The starting design is a nanobody modelled against the strands of chloroplastic translation initiation factor IF-1, which it grips mainly with CDR2, CDR3 and nearby framework. All the structures and outcomes that follow are computed, and none comes from an assay.

Target: MKEQKLIHEGLITESLPNGMFWVRLDNEDLVLGYVSGRIRRSFIRILPGDRVKIEVSRYDSTRGRIIYRLRNKDSND

Starting nanobody: QVQLQESGGGLVQAGGSLRLSCAASGSSLGKFVVGWYRQAPGKQRELVAVILRRGTSYADSVKGRFTISRDNAKNTVYLQMDSLRPEDTAVYYCNAIDPTPGLQRYWGQGTQVTVSS

The predicted pose of the binder on its target:
């Protein structure tokens, strides 16, 4: 029920091979992100500069599952 | 500016061990995100192991066999590689990311690891 307290917002700073990403959380930590199955099935492309919601693992807090792509914060989309 | 120098690569038989070192100069690695990548011929570079503020992370293919560690007094990061397999053959690169805004990235020159069967 209350497991959502591990969800963070962050910025994709770099794409890595094998579908991994460096994600800078809003608390300024870096974590490794990978896309959720839902994002893959939706054909959503994650790119550097995108903001995301990321679910950080309780068992391996160095990794997180990217669950949403938020709207890019560029002033003129 | 940070300069990274890898060492410890070489030829080893399958089942053997090697210890790679990544020595830094120019700045302390203590706050950096430091890791090892590898690239085999014809393949994409892949992350092998990394030390983050939150802990260490390993590629699934090496977990249980490789151990990353940091010695801040020597300003050096190590990759202990045990139970080596021919598929571990690659050039291994040290990488450091300054976690401050800007996220400057630094790479070493690489060290060859060759595992014979």
């Amino acid at each position: 029920m209350k497991e959502q307290k591990l969800i963070h917002e962050g910025l994709i700073t770099e794409s890595l091979p094998n579908g991994m990403f460096w994600v800078r959380l809003d608390n300024e930590d870096l974590v490794l992100g990978y896309v959720s199955g839902r994002i893959r099935r939706s054909f959503i492309r994650i790119l550097p500069g995108d903001r995301v919601k990321i679910e950080v693992s309780r068992y391996d807090s160095t990794r997180g599952r990217i669950i949403y792509r938020l709207r890019n914060k560029d002033s003129n989309d | 500016q940070v300069q990274l120098q890898e060492s410890g690569g070489g030829l080893v038989q399958a089942g053997g061990s090697l210890r790679l070192s990544c020595a830094a100069s120019g700045s302390s690695l203590g706050k950096f995100v430091v890791g090892w990548y590898r690239q085999a011929p014809g393949k994409q570079r892949e992350l092998v192991a990394v030390i983050l503020r939150r802990g260490t992370s390993y590629a699934d293919s090496v977990k249980g066999r490789f151990t990353i560690s940091r010695d801040n007094a020597k300003n050096t990061v190590y990759l202990q590689m045990d139970s080596l397999r021919p598929e571990d053959t690659a050039v291994y690169y040290c990488n450091a990311i300054d976690p401050t805004p800007g996220l400057q990235r630094y790479w070493g020159q690489g060290t060859q690891v060759t595992v014979s069967s």

Numbering runs sequentially along each chain, not by an antibody scheme. In the middle of the interface, the binder's V33, V50, L52 and I97 gather around the target's W22, and its Y37 hydrogen-bonds to that residue. Toward one edge, R53 and R54 of CDR2 form salt bridges with target D29, while S57 and Y58 hydrogen-bond to target R63. In CDR3, P99 makes a backbone hydrogen bond to target R24, L103 lies against target T13 and L30, and R105 pairs with target E14. This is our first working design.

The first mutant combines R54V in CDR2 with R105N in CDR3. R54 bridges to target D29 and rests on V31, S61 and T62, while R105 bridges to target E14. As far as predicted binding goes, the pair is detrimental. No reliable pose emerges, so there are no new contacts to read. Losing two positive charges opposite acidic residues is a plausible cause, though we cannot divide the blame.

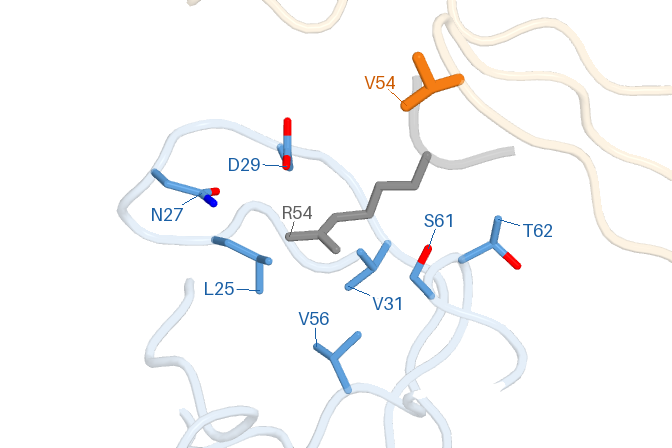
R54V, laid onto the earlier pose near target D29, V31, S61 and T62, with the old side chain gray, the new one orange and target residues blue. Each close-up shows one of several predicted models, with close polar atoms joined by dashes; only those that persist from model to model count as bonds in the text.

L52A shortens the CDR2 leucine that sits against target W22 and T62. Given this one replacement, predicted binding drops sharply. The complex no longer settles into a trustworthy arrangement. A methyl group presumably cannot fill the space the leucine occupies beside the indole ring.

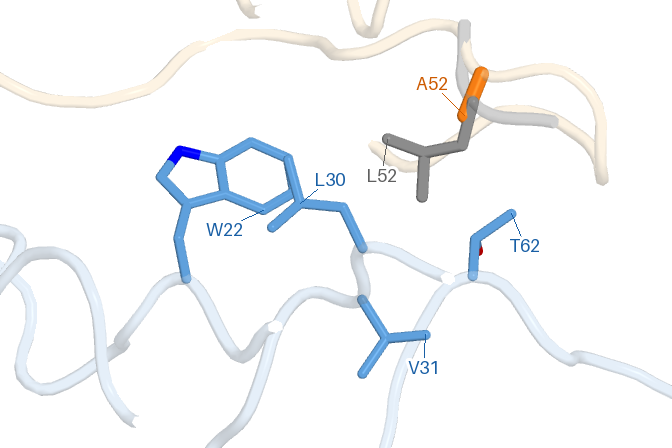
L52A with target W22, L30, V31 and T62.

Next come S57D and R105F, replacing the CDR2 serine that hydrogen-bonds to target R63 and the arginine paired with target E14. This mutant is predicted to be a worse binder than the working design. Its placement is uncertain. Phenylalanine has no polar group to offer E14, and the aspartate, although it might suit R63, could be repelled by the target's nearby D60.

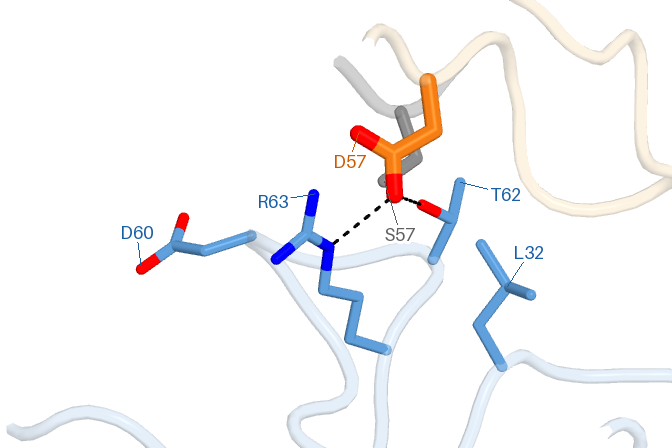
S57D with target L32, D60, T62 and R63.

Another mutant carries R54A, Y58F and R105L. The two arginines serve target D29 and E14, and Y58 in CDR2 makes a backbone hydrogen bond to target R63. The set is expected to leave the nanobody binding much less tightly. There is no dependable pose to inspect. Phenylalanine could keep the backbone bond, so I suspect the lost salt bridges more, but nothing here separates the three.

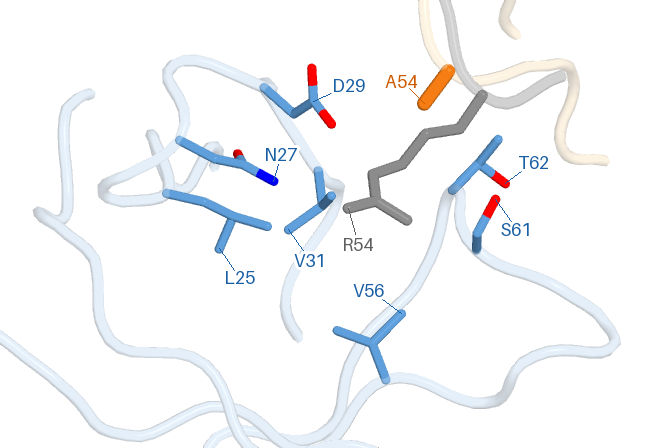
R54A with target D29, V31, S61 and T62 among its neighbours.

R105H changes only the arginine that lies along target E14 and pairs with its charge. The mutant shows better predicted binding and becomes the working design. Histidine still packs against E14, with a hydrogen bond in place of the salt bridge, so a compact polar partner seems to serve this glutamate well. The gain may also involve small shifts elsewhere: R54 now packs against target D29 and L103 reaches target W22, while V33 leaves target W22 and L30.

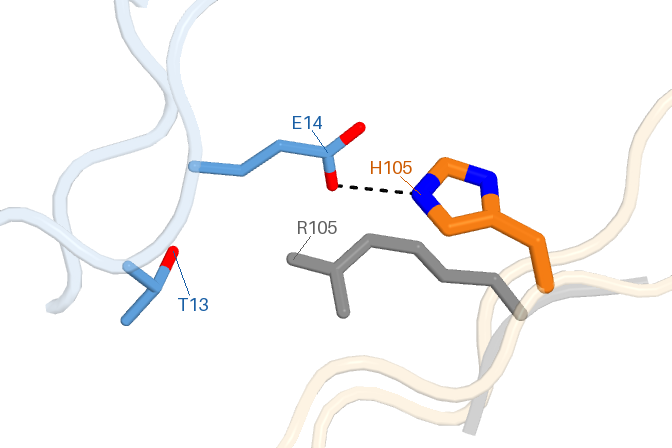
R105H beside target T13 and E14.

T100F, L103R and H105F all fall in CDR3. In the working design, T100 makes a backbone hydrogen bond to target R24, L103 covers target T13, W22 and L30, and H105 holds target E14. For predicted binding, the combination is strongly detrimental. It yields no convincing pose. Putting a charge on a largely hydrophobic patch and removing E14's hydrogen-bond partner could each contribute.

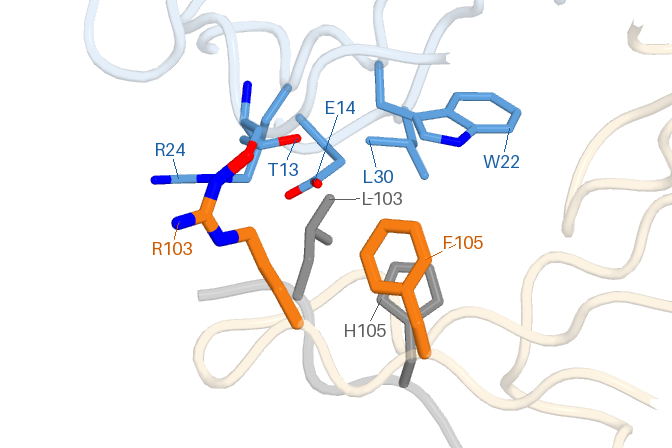
L103R and H105F with target T13, E14, W22, R24 and L30.

P101G replaces a CDR3 proline that only grazes target R24. With it, predicted binding stays about level, and the working design is unchanged. The glycine makes a backbone hydrogen bond to R24, but T100 loses its own and L103 slips off target W22. It looks as though one bond has simply been traded for another.

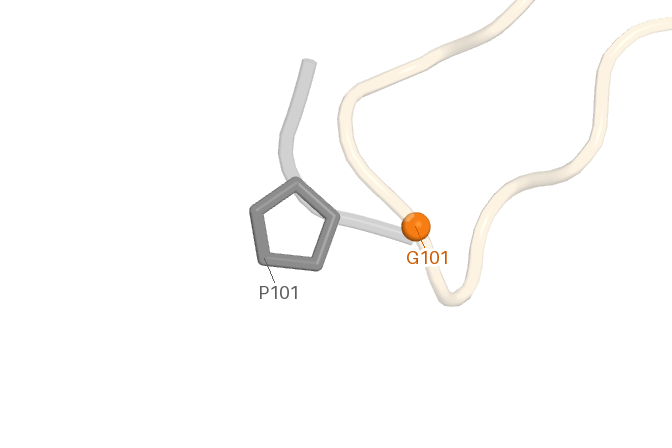
P101G, with the old binder laid onto the new pose and no target residue close enough to be drawn.

L52P, R53N and G55S alter CDR2 together. L52 contacts target W22 and T62, R53 bridges to target D29, and G55 just brushes target T62. The mutant is predicted to be a far worse binder than the working design. Its position on the target is unresolved. It gives up both the leucine and a salt bridge, and adding proline while removing glycine may also distort the loop.

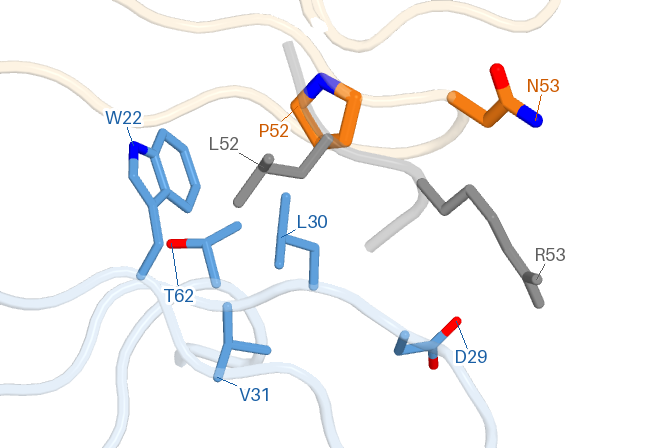
L52P and R53N, laid onto the earlier pose, with target W22, D29, L30, V31 and T62.

V34M and I97M introduce two methionines. V34 in CDR1 has no consistent contact with the target, whereas I97 in CDR3 rests on target W22. Together they are expected to leave the nanobody binding more tightly, and both are carried forward. M97 stays on W22, M34 makes no lasting contact, and L103 loses target L30. The contacts do not explain the gain; flexible methionine may fit the indole better, or M34 may act from within the nanobody's fold.

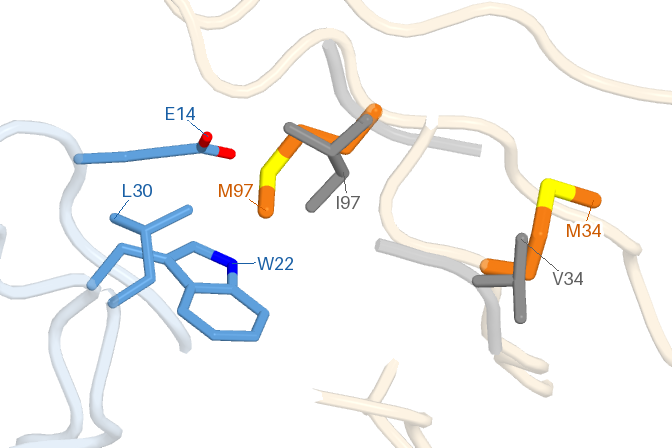
I97M and V34M with target E14, W22 and L30.

L52F and S57E enlarge two CDR2 residues: the leucine on target W22 and T62, and the serine, which at this stage packs against and hydrogen-bonds to T62. This mutant shows far poorer predicted binding. F52 keeps both of the leucine's partners, and E57 keeps T62 and gains a salt bridge to target R63, but it also comes close to the like charge of target D60. Meanwhile R54's contacts rearrange and L103 leaves target W22. Repulsion, an oversized ring, or both may outweigh the new salt bridge.

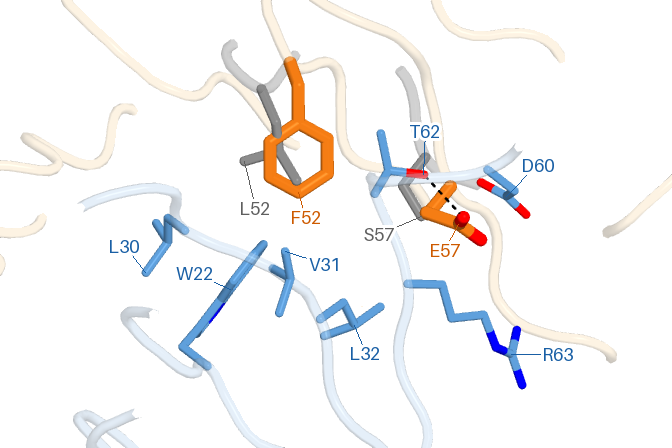
S57E and L52F with target W22, L30, D60, T62 and R63 among the surrounding residues.

The next mutant joins T56I in CDR2 to P99T and P101G in CDR3. T56 is only lightly in touch with target T62, P99 makes a backbone hydrogen bond to target R24, and P101 skims R24. As far as modelled binding goes, the trio is beneficial, and it becomes the working design. T99 and G101 both bond to R24 through the backbone, while I56 remains peripheral. Framework L47 gains target W22 and L103 regains target L30, though S57 and T100 each lose a hydrogen bond. Removing both prolines may let CDR3 settle better, but P101G alone was neutral earlier, and no single replacement can take the credit.

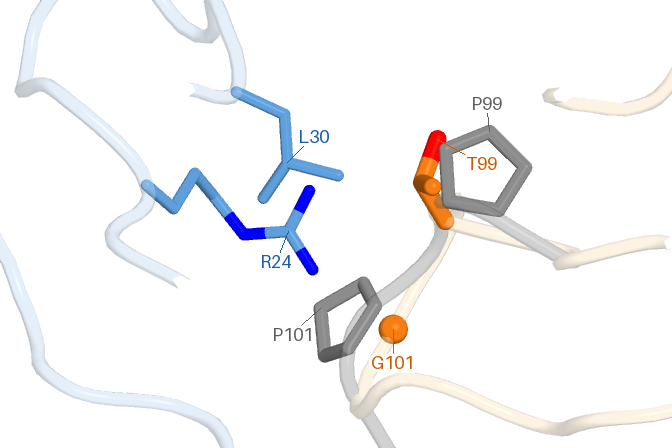
P99T and P101G with target R24 and L30.

L52Y and G101Q replace the leucine, now touching target W22, L30 and T62, and the glycine bonded to target R24. Given these two, predicted binding drops steeply. Y52 hydrogen-bonds to the backbone of L30 and still packs on L30 and T62, but it leaves W22, as does the binder's L47. Q101 has no stable contact. The new polar bond is probably poor compensation for uncovering the tryptophan and losing a bond to R24.

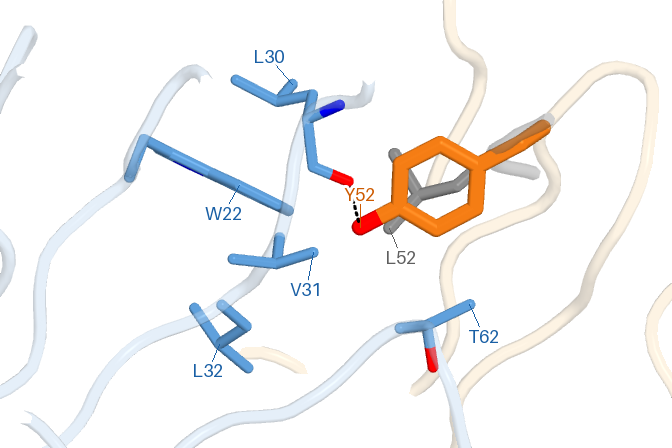
L52Y with target W22, L30, V31, L32 and T62.

R54Y and S57H put two rings into CDR2. R54 here packs against target D29 and S61, with a salt bridge to the first and backbone hydrogen bonds to the second; S57 is at the margin of target L32, T62 and R63. The mutant is a much worse predicted binder than the working design. Y54 keeps only the packing on D29. H57 settles against L32 and R63, but the binder's Y58 and framework D60 lose their hydrogen bond and salt bridge, respectively, to target R63. Added packing apparently cannot make up for this polar network.

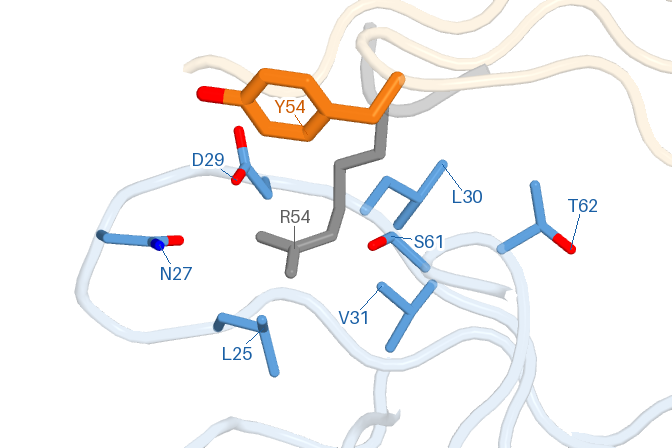
R54Y with target D29, S61 and T62 among its neighbours.

R54G and I56S shrink the arginine linking target D29 and S61 and the isoleucine at the fringe of target T62. They are expected to leave the nanobody binding less tightly. Both new residues make only glancing contact, L52 loses target L30, and the binder's D60 loses target R63. Since position 56 contributes little contact either way, the missing arginine is the likelier cause.

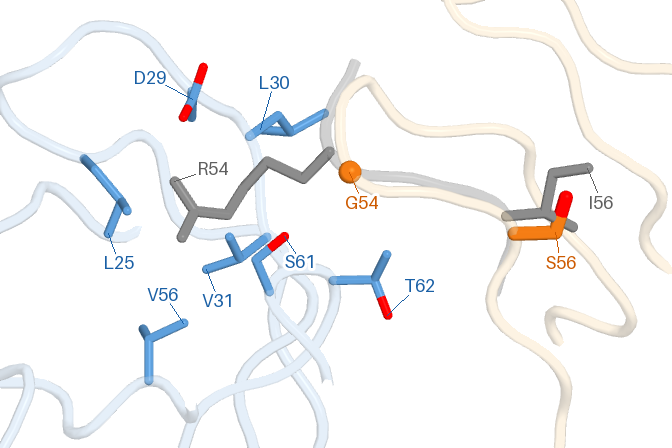
R54G and I56S with target D29, V31, S61 and T62 among the residues drawn.

R54Y returns alongside G101Y and L103H. The old residues engage, in turn, target D29 and S61, target R24, and the patch of target T13, W22 and L30. The mutant shows poorer predicted binding. Y54 again merely leans on D29, and Y101 finds no steady partner. H103 keeps T13 and hydrogen-bonds to target E14, but abandons W22 and L30. S57 picks up a hydrogen bond to target R63, yet the new bonds seem not to repay the lost salt bridge and hydrophobic cover.

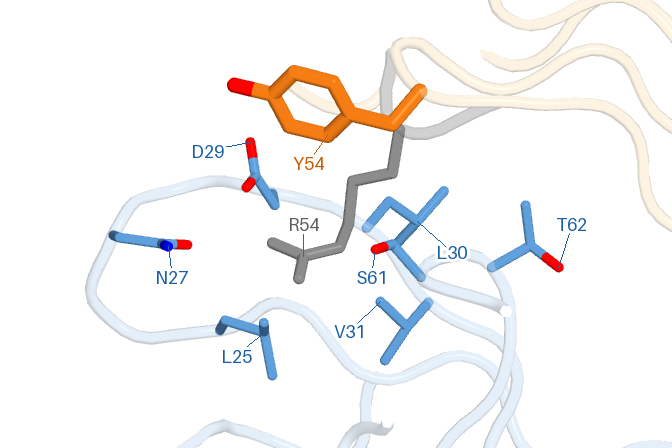
R54Y with target L25, N27, D29, L30, V31, S61 and T62.

T99N replaces the CDR3 threonine that makes a backbone hydrogen bond to target R24. For predicted binding it is essentially neutral, so T99 stays. The asparagine hydrogen-bonds to R24 and the backbone of target E28, and packs against target L30, which L103 gives up. The gains and the loss may roughly cancel.

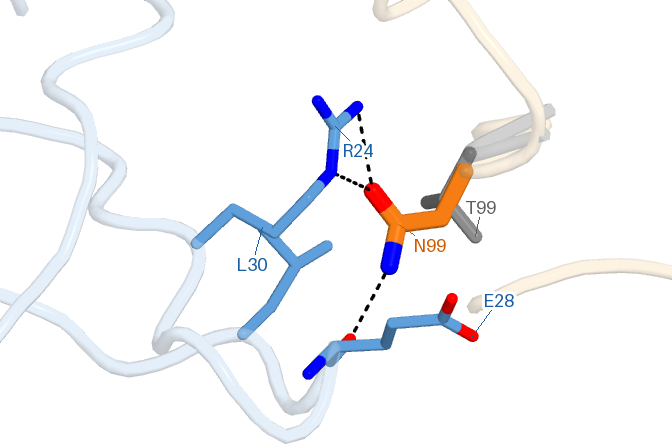
T99N with target R24, E28 and L30.

R54K, G55Y and T99A change the arginine on target D29 and S61, the glycine just short of target T62, and the threonine bonded to target R24. With this set, predicted binding drops heavily. No credible pose is found. Lysine keeps the charge but lacks arginine's spread of hydrogen-bond donors, and tyrosine may not fit where glycine sat, so this is no clean test of lysine.

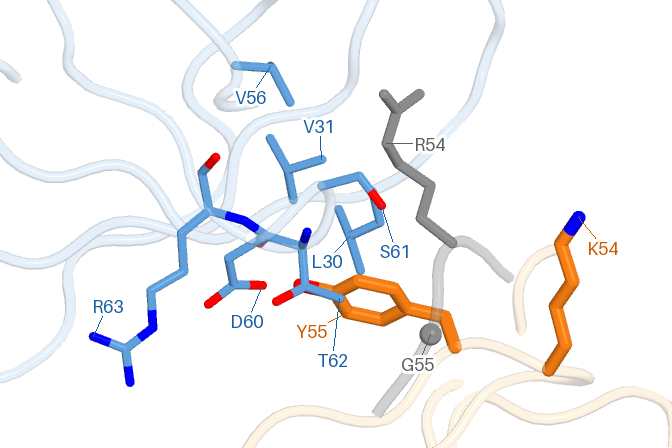
R54K and G55Y, laid onto the earlier pose, with target V31, D60, S61, T62 and R63 among the residues drawn.

The best design overall carries V34M, T56I, I97M, P99T, P101G and R105H. It is predicted to bind far better than the start, with a confidently modelled interface.

Final nanobody: QVQLQESGGGLVQAGGSLRLSCAASGSSLGKFVMGWYRQAPGKQRELVAVILRRGISYADSVKGRFTISRDNAKNTVYLQMDSLRPEDTAVYYCNAMDTTGGLQHYWGQGTQVTVSS

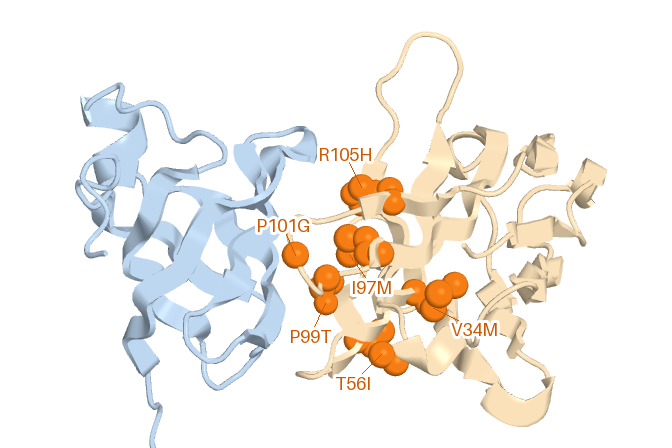
The whole final complex, with the target pale blue, the binder pale orange and the side chains that differ from the start as orange spheres.

What the predictions favor on this target is a hydrophobic centre with well-matched polar edges. Target W22 and L30 are best covered by nonpolar, nonaromatic side chains, here the binder's L47, V50, L52, M97 and L103. Leucine at 52 has the clearest support: alanine alone is very costly, and mutants containing proline, phenylalanine or tyrosine there all fare much worse.

Around that centre, the predictions favor arginines at binder positions 53 and 54 for target D29, with R54 also holding target S61. Every mutant lacking either loses ground, although each carries other replacements too. Target R63 is met by the backbone bond from Y58 and the binder's D60, and target E14 prefers histidine at 105 to arginine. Target R24 is held by backbone bonds from positions 99 and 101, where threonine or asparagine at the first and glycine at the second do well. The changes to avoid, on the evidence of combined replacements, are an acid at 57 near the target's D60, a charged or polar residue at 103, a large side chain at 101, and a purely hydrophobic one at 105.